Student: The target is a YdhG-like domain-containing protein from Rhodobacterales, and the site is a patch made mostly of loops, with a little helix and strand. The binder is a nanobody.

Target sequence: MKFPFASQQVEEAYDLSDREAREGLLQLREMIFDTAQAQPDIGVIEETLRWGQPAYLTPETKAGSTIRLGVPKTARFALFVHCQSRLIPEYLAEYPMWDRVEGTRAVLFDHVAEIDPLRHGWLIEQALTYRLRKKKAGK

Starting binder: QVQLVESGGGLVQAGGSLRLSCAASGITVSISLMAWYRQDPGKQRALVARIPGGDITIYDDSVKGRFTISRDNAKNTVHLQMNSLKPEDTAVYYCNAYDFKTGQDYWGQGTQVTVSS

Backbone model:
Amino acid sequence: MKFPFASQQVEEAYDLSDREAREGLLQLREMIFDTAQAQPDIGVIEETLRWGQPAYLTPETKAGSTIRLGVPKTARFALFVHCQSRLIPEYLAEYPMWDRVEGTRAVLFDHVAEIDPLRHGWLIEQALTYRLRKKKAGK
Amino acid sequence: QVQLVESGGGLVQAGGSLRLSCAASGITVSISLMAWYRQDPGKQRALVARIPGGDITIYDDSVKGRFTISRDNAKNTVHLQMNSLKPEDTAVYYCNAYDFKTGQDYWGQGTQVTVSS
Repeated sequence: MKFPFASQQVEEAYDLSDREAREGLLQLREMIFDTAQAQPDIGVIEETLRWGQPAYLTPETKAGSTIRLGVPKTARFALFVHCQSRLIPEYLAEYPMWDRVEGTRAVLFDHVAEIDPLRHGWLIEQALTYRLRKKKAGK
Repeated sequence: QVQLVESGGGLVQAGGSLRLSCAASGITVSISLMAWYRQDPGKQRALVARIPGGDITIYDDSVKGRFTISRDNAKNTVHLQMNSLKPEDTAVYYCNAYDFKTGQDYWGQGTQVTVSS
């Protein structure tokens, strides 16, 4: 409701029989849009599908790296980042011993209460500003 | 090599208490992400309580105020103190450990908790 789905196809991807996963993914989705709204340099979020999963891009500014939300085999739900990025290693350095992760590609959740607006909000912000931050560090 | 052994389950009347224990070997409780899950008959295994780093605990809403997860680092053991038990708490309870070093989850065999009305 606060952030309408970009399409019926995206809305259908959130129509999960596992209610815990659905609620958790919707909370992470809201955090993505909230982060972008609070930081103009991120620009407009494009919501689409990648491999059947909701995906969040920054096409106008190219500020960020793609975030995906979905259900992995190893947990009830997950926040996915680009596996070749430094996002997961940098996240674990900042917030050690908090979360289960899958390699360099995902933070894993088994309960909505595991979502932390500070910790996971930080990761989302880092993802949505990833390329912007790399440009600034290079200068 | 990693072994998690649960104990302390059983039959208890509604309103009663049980204390579950999870003895760990091959993994160090104090530097691992420890949790209790339960599996209700006919349902998926669900998180009950978790101790992340810094000893900040997470509880499912249905058990908040009634259950307490804790660690005994000297004995390499995790506990779940279960008070004010209800029939809906009836389930198999599993100890879970996530090893930050390897990224691997480990599970115990489970212990049955049955709460009669």

How is each mutation judged?

Tutor: Every structure and outcome here is computed, with nothing measured in a lab. Each trial is compared with the running best. Numbering is sequential along each chain, not by an antibody scheme.

Student: The first trial is F100V, in CDR3, where the binder's Phe100 rests against the target's Met97. Would it help or hurt the interaction?

Tutor: Hurt, by prediction, so Phe100 stays. Valine still touches Met97, which trades a contact with the binder's Ile31 for one with Leu33. The smaller side chain probably covers the methionine less well than a ring.

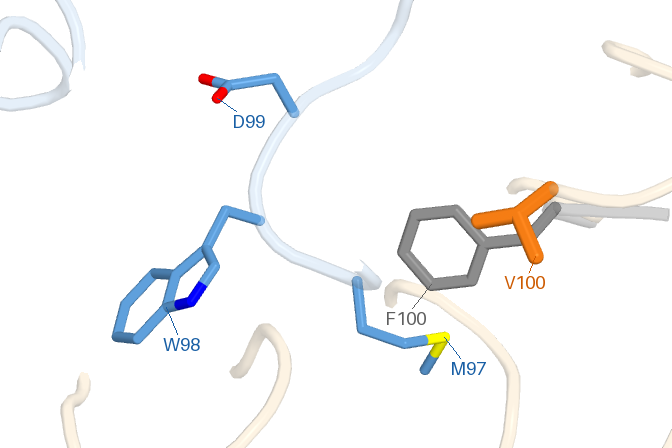
F100V beside the target's Met97, Trp98 and Asp99, with the old side chain gray, the new one orange and target residues blue. Each close-up shows one of several predicted models, with close polar atoms joined by dashes; the text follows the consensus of the predictions, so the two can differ.

Student: In CDR1, Ser32 grazes the target's Met97, while CDR3's Gly103 has no lasting contact. Will S32T with G103Q let the binder engage more strongly?

Tutor: Yes, more strongly in the model, and both carry forward. Thr32 makes no stable contact, but Gln103 lies against the target's Val101 and hydrogen-bonds to the backbone of the target's Gly103. That added reach is the likely reason, though neither mutation is tried alone.

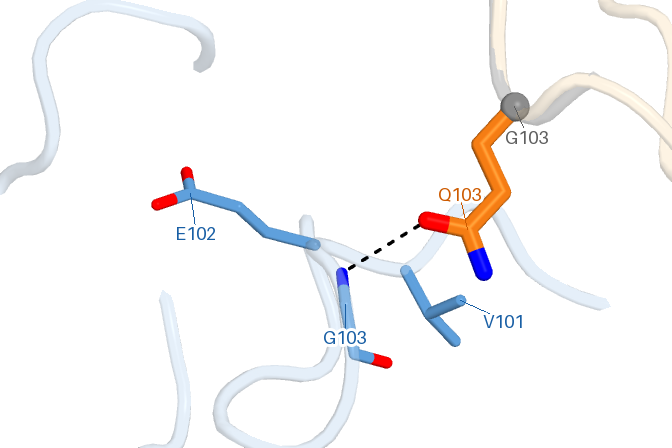
G103Q with the target's Val101, Glu102 and Gly103.

Student: In CDR3, Tyr98 leans on the target's Arg100 and hydrogen-bonds to its Val101 backbone, while the binder's Asp105 salt-bridges that arginine. Assume Y98H and D105K are introduced. Is binding predicted to drop?

Tutor: Yes, sharply, so neither is kept. No reliable pose emerges to show new contacts. Lysine would put a positive charge beside the arginine, and histidine may fall short of tyrosine's reach; either could be responsible.

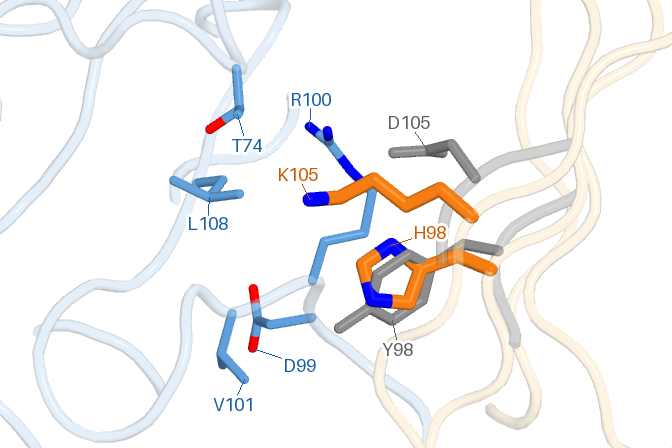
Y98H and D105K near the target's Asp99, Arg100 and Val101.

Student: CDR3's Lys101 has no consistent contact with the target. Would K101S hurt the binder's grip?

Tutor: No, it is predicted to improve it, and joins the running best. Serine makes no consistent contact either, so the contacts don't explain the gain.

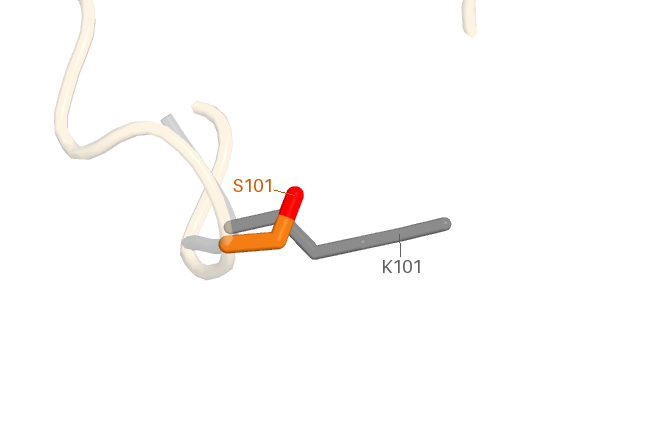
K101S, with no target residue near enough to draw.

Student: CDR2's Gly53 shares a backbone hydrogen bond with the target's Met97, which the binder's Phe100 also touches. Is it true that G53S with F100I would leave binding unaffected?

Tutor: No, predicted binding drops steeply, and both are discarded. Ser53 keeps the bond and presses on Met97, while Ile100 meets the target's Leu92 and Met97. However, the binder's Leu47 and Arg50 lose their packing against the target's His111 and Glu114, respectively. Losing the ring may matter again, but serine could contribute.

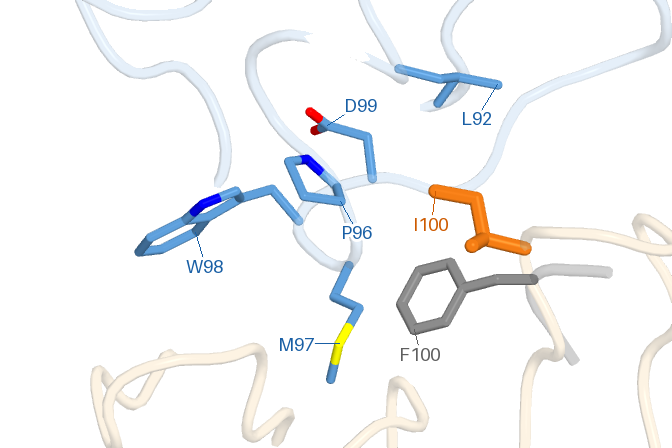
F100I among the target's Leu92, Met97 and Trp98.

Student: CDR2's Pro52 and Ile56 both sit against the target's Trp98. Would P52N with I56V help or hurt?

Tutor: Help, according to the prediction, and both are kept. Val56 still meets Trp98, Asn52 only brushes it and Met97, and the binder's Gly53 loses its backbone bond. These contacts offer no clear reason for the improvement.

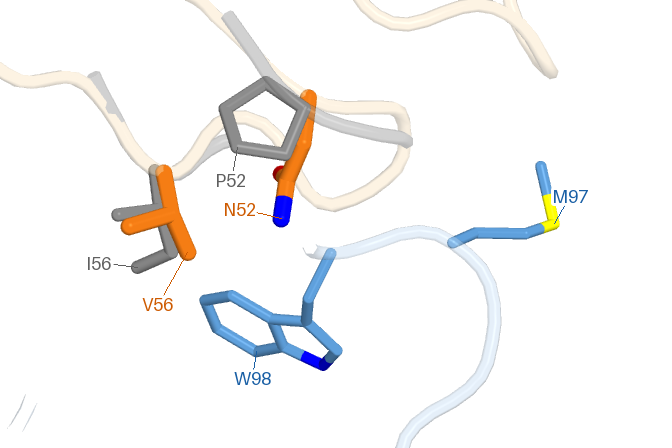
P52N and I56V beside the target's Met97 and Trp98.

Student: CDR2's Arg50 salt-bridges the target's Glu114 but lies near its like-charged Arg100. The binder's Tyr98 holds that arginine and Val101. Will R50H with Y98S strengthen engagement?

Tutor: No, modelled binding is far weaker, and the running best stands. The binder cannot be placed with confidence. Removing a salt bridge and an aromatic contact together plausibly outweighs any relief from repulsion.

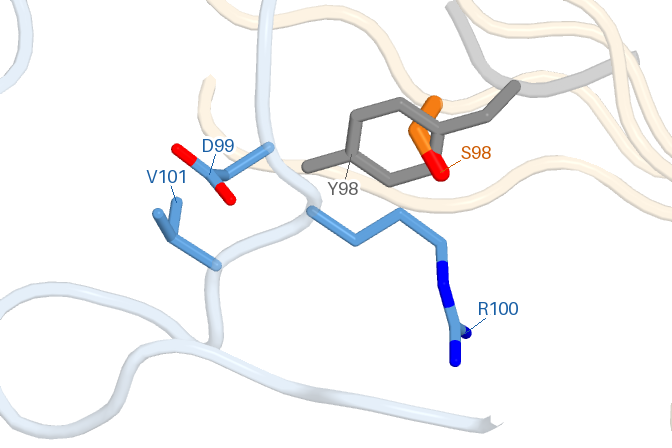
Y98S with the target's Asp99, Arg100 and Val101.

Student: Assume Y98M alone replaces that tyrosine, with its packing and backbone bond. Is binding predicted to drop?

Tutor: Yes, by a lot, so tyrosine stays. Methionine touches the target's Arg100 and Val101 without the hydrogen bond. Other contacts shift: the binder's Leu33 and Arg50 gain packing, while Ile31, Gln44 and Leu47 lose some. Hydrophobic bulk alone seems insufficient here.

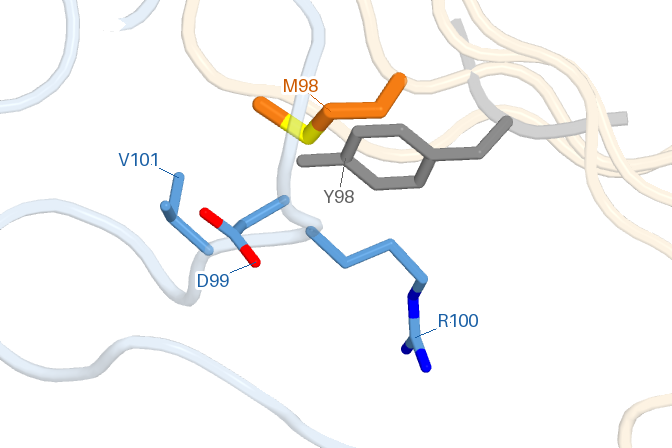
Y98M with the target's Asp99, Arg100 and Val101.

Student: Would Y98Q, putting a polar amide in the same spot, hurt the grip?

Tutor: Yes, it is expected to weaken binding greatly, and is dropped. There is no trustworthy pose. Glutamine can hydrogen-bond, so the position probably needs tyrosine's combination of a flat ring and a well-placed hydroxyl.

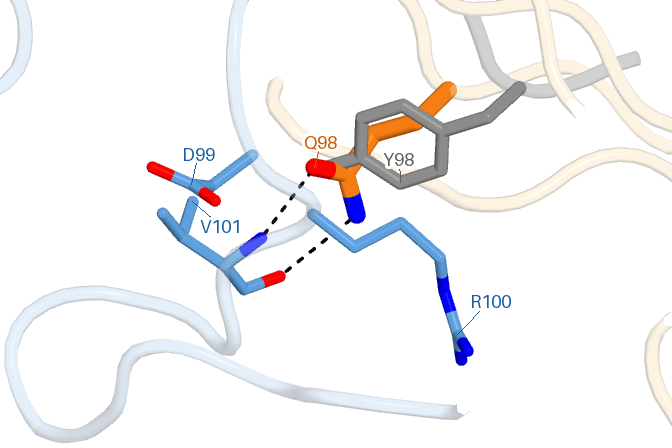
Y98Q with the target's Asp99, Arg100 and Val101.

Student: CDR1's Ile31 lies against the target's Met97. Is it true that I31G would leave binding unaffected?

Tutor: Yes, essentially unaffected in the model, and the running best keeps isoleucine. Glycine hardly reaches Met97, suggesting that this contact contributes little.

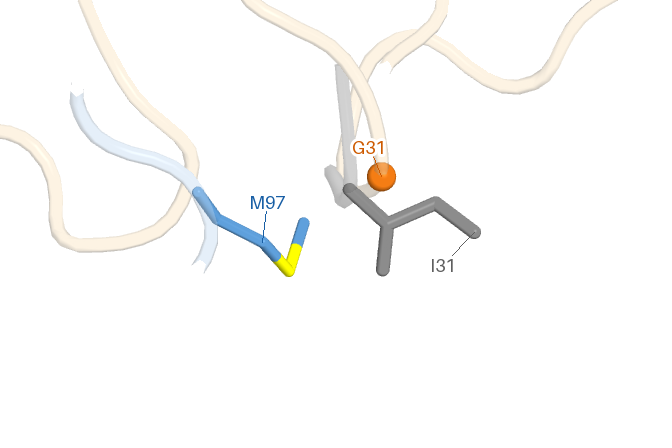
I31G beside the target's Met97.

Student: The binder's Asn52 just skims the target's Met97 and Trp98. Would N52F help or hurt?

Tutor: The prediction is that it hurts badly, so asparagine remains. No dependable pose is found. Since proline and asparagine both fit, the phenyl ring may simply be too large.

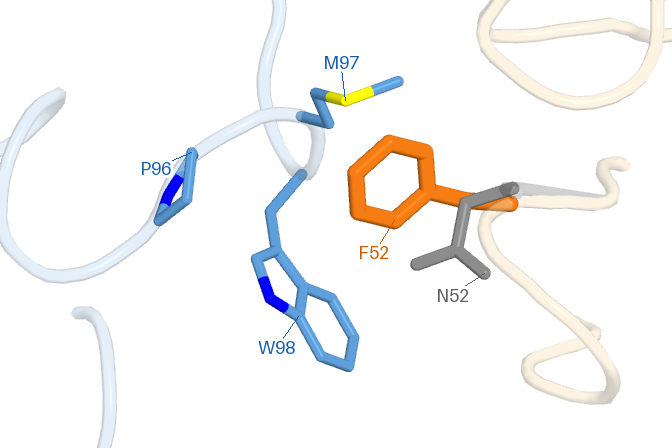
N52F laid onto the earlier design's pose, with the target's Pro96, Met97 and Trp98.

Student: CDR1's Leu33 now lightly touches the target's Trp98 and Arg100. Will L33F let the binder engage more strongly?

Tutor: No, much less strongly by prediction, so leucine stays. Phenylalanine contacts the target from Met97 through Arg100, while the binder's Ile31 loses Met97. Despite touching more, the ring may crowd this loop.

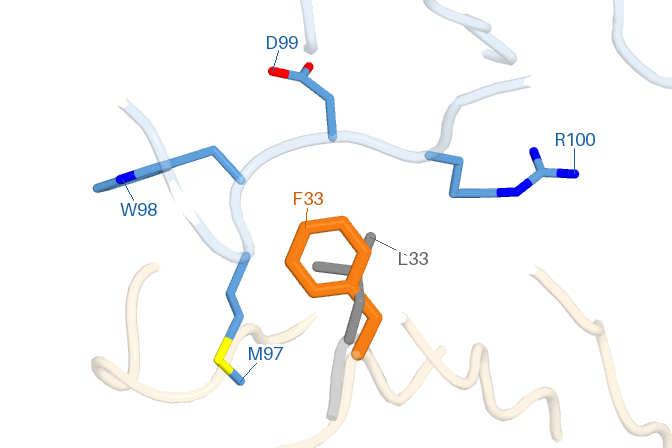
L33F with the target's Met97, Trp98, Asp99 and Arg100.

Student: The binder's Ile31 meets the target's Met97, and Gln103 holds the target's Val101 and Gly103 backbone. Assume I31M and Q103S are introduced. Is binding predicted to drop?

Tutor: Yes, it is predicted to drop, and neither carries forward. Met31 preserves the packing, but Ser103 loses the hydrogen bond and scarcely reaches Val101. The shorter serine is the likelier cause, though this pair cannot prove it.

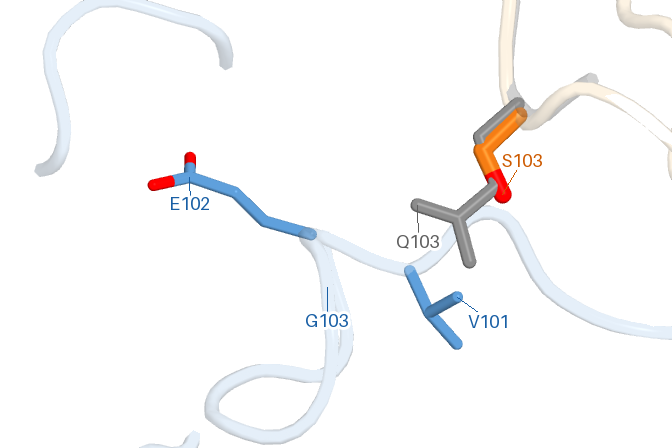
Q103S with the target's Val101, Glu102 and Gly103.

Student: The binder's Arg50 still pairs with the target's Glu114 near its Arg100, and Val56 rests on the target's Trp98. Would R50T with V56L hurt the grip?

Tutor: Yes, computed binding weakens severely, and both are set aside. The pose is too uncertain to read. Losing the salt bridge is a plausible cause, but leucine might also fit poorly.

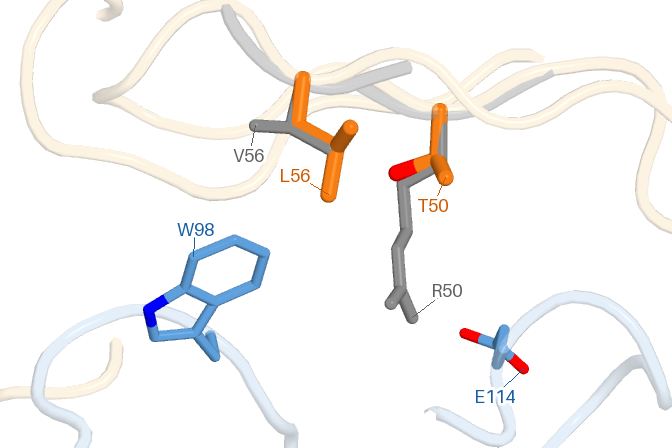
R50T and V56L laid onto the earlier design's pose, with the target's Trp98 and Glu114.

Student: The binder's Gly53 currently has no stable target contact. Is it true that G53P would leave binding unaffected?

Tutor: No, predicted binding rises, and proline is kept. It nestles against the target's Met97, whose backbone now hydrogen-bonds to the binder's Asn52. The binder's Arg50 bonds to the target's Trp98 backbone and is no longer close to its Arg100, although the binder's Ile31 loses Met97. Proline may stiffen CDR2 in a suitable shape.

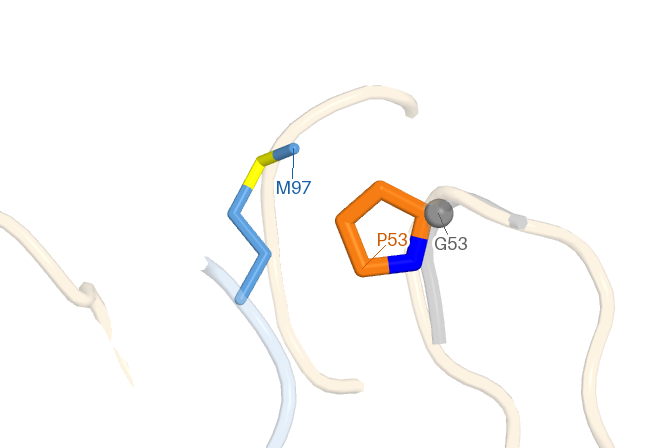
G53P beside the target's Met97.

Student: Which design is best overall?

Tutor: The one carrying S32T, P52N, G53P, I56V, K101S and G103Q. Its predicted binding is far better than the starting binder's, and its interface is modelled with confidence.

Final binder: QVQLVESGGGLVQAGGSLRLSCAASGITVSITLMAWYRQDPGKQRALVARINPGDVTIYDDSVKGRFTISRDNAKNTVHLQMNSLKPEDTAVYYCNAYDFSTQQDYWGQGTQVTVSS

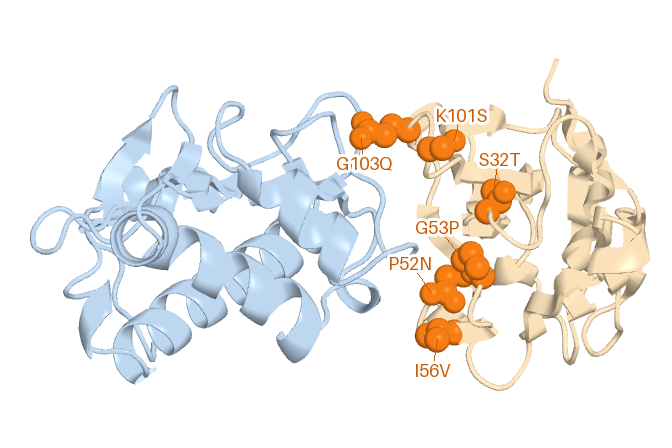
The whole final complex, target pale blue and binder pale orange, with side chains that differ from the start as orange spheres.

Student: What does this target want from a binder?

Tutor: The predictions favor covering the target's loop from Met97 to Gly103 while hydrogen-bonding to its backbone. In CDR3, the clearest preference is for Tyr98, followed by aromatic Phe100. Long, polar Gln103 and acidic Asp105 also appear useful, on evidence from paired mutations, and Ser101 is preferred to lysine for unclear reasons.

In CDR2, they favor rigid Pro53 and a compact residue at 52, with Val56 against the target's Trp98 and probably positive Arg50 facing its Glu114. The binder's Tyr37, Leu47, Ile58 and Asp60 cover the target's Asp110, His111, Ala113 and Glu114, though no trial varies them.

They argue against replacing the binder's Tyr98, putting small branched residues at 100, or adding phenylalanine at 33 or 52. Disturbing either salt bridge also looks risky.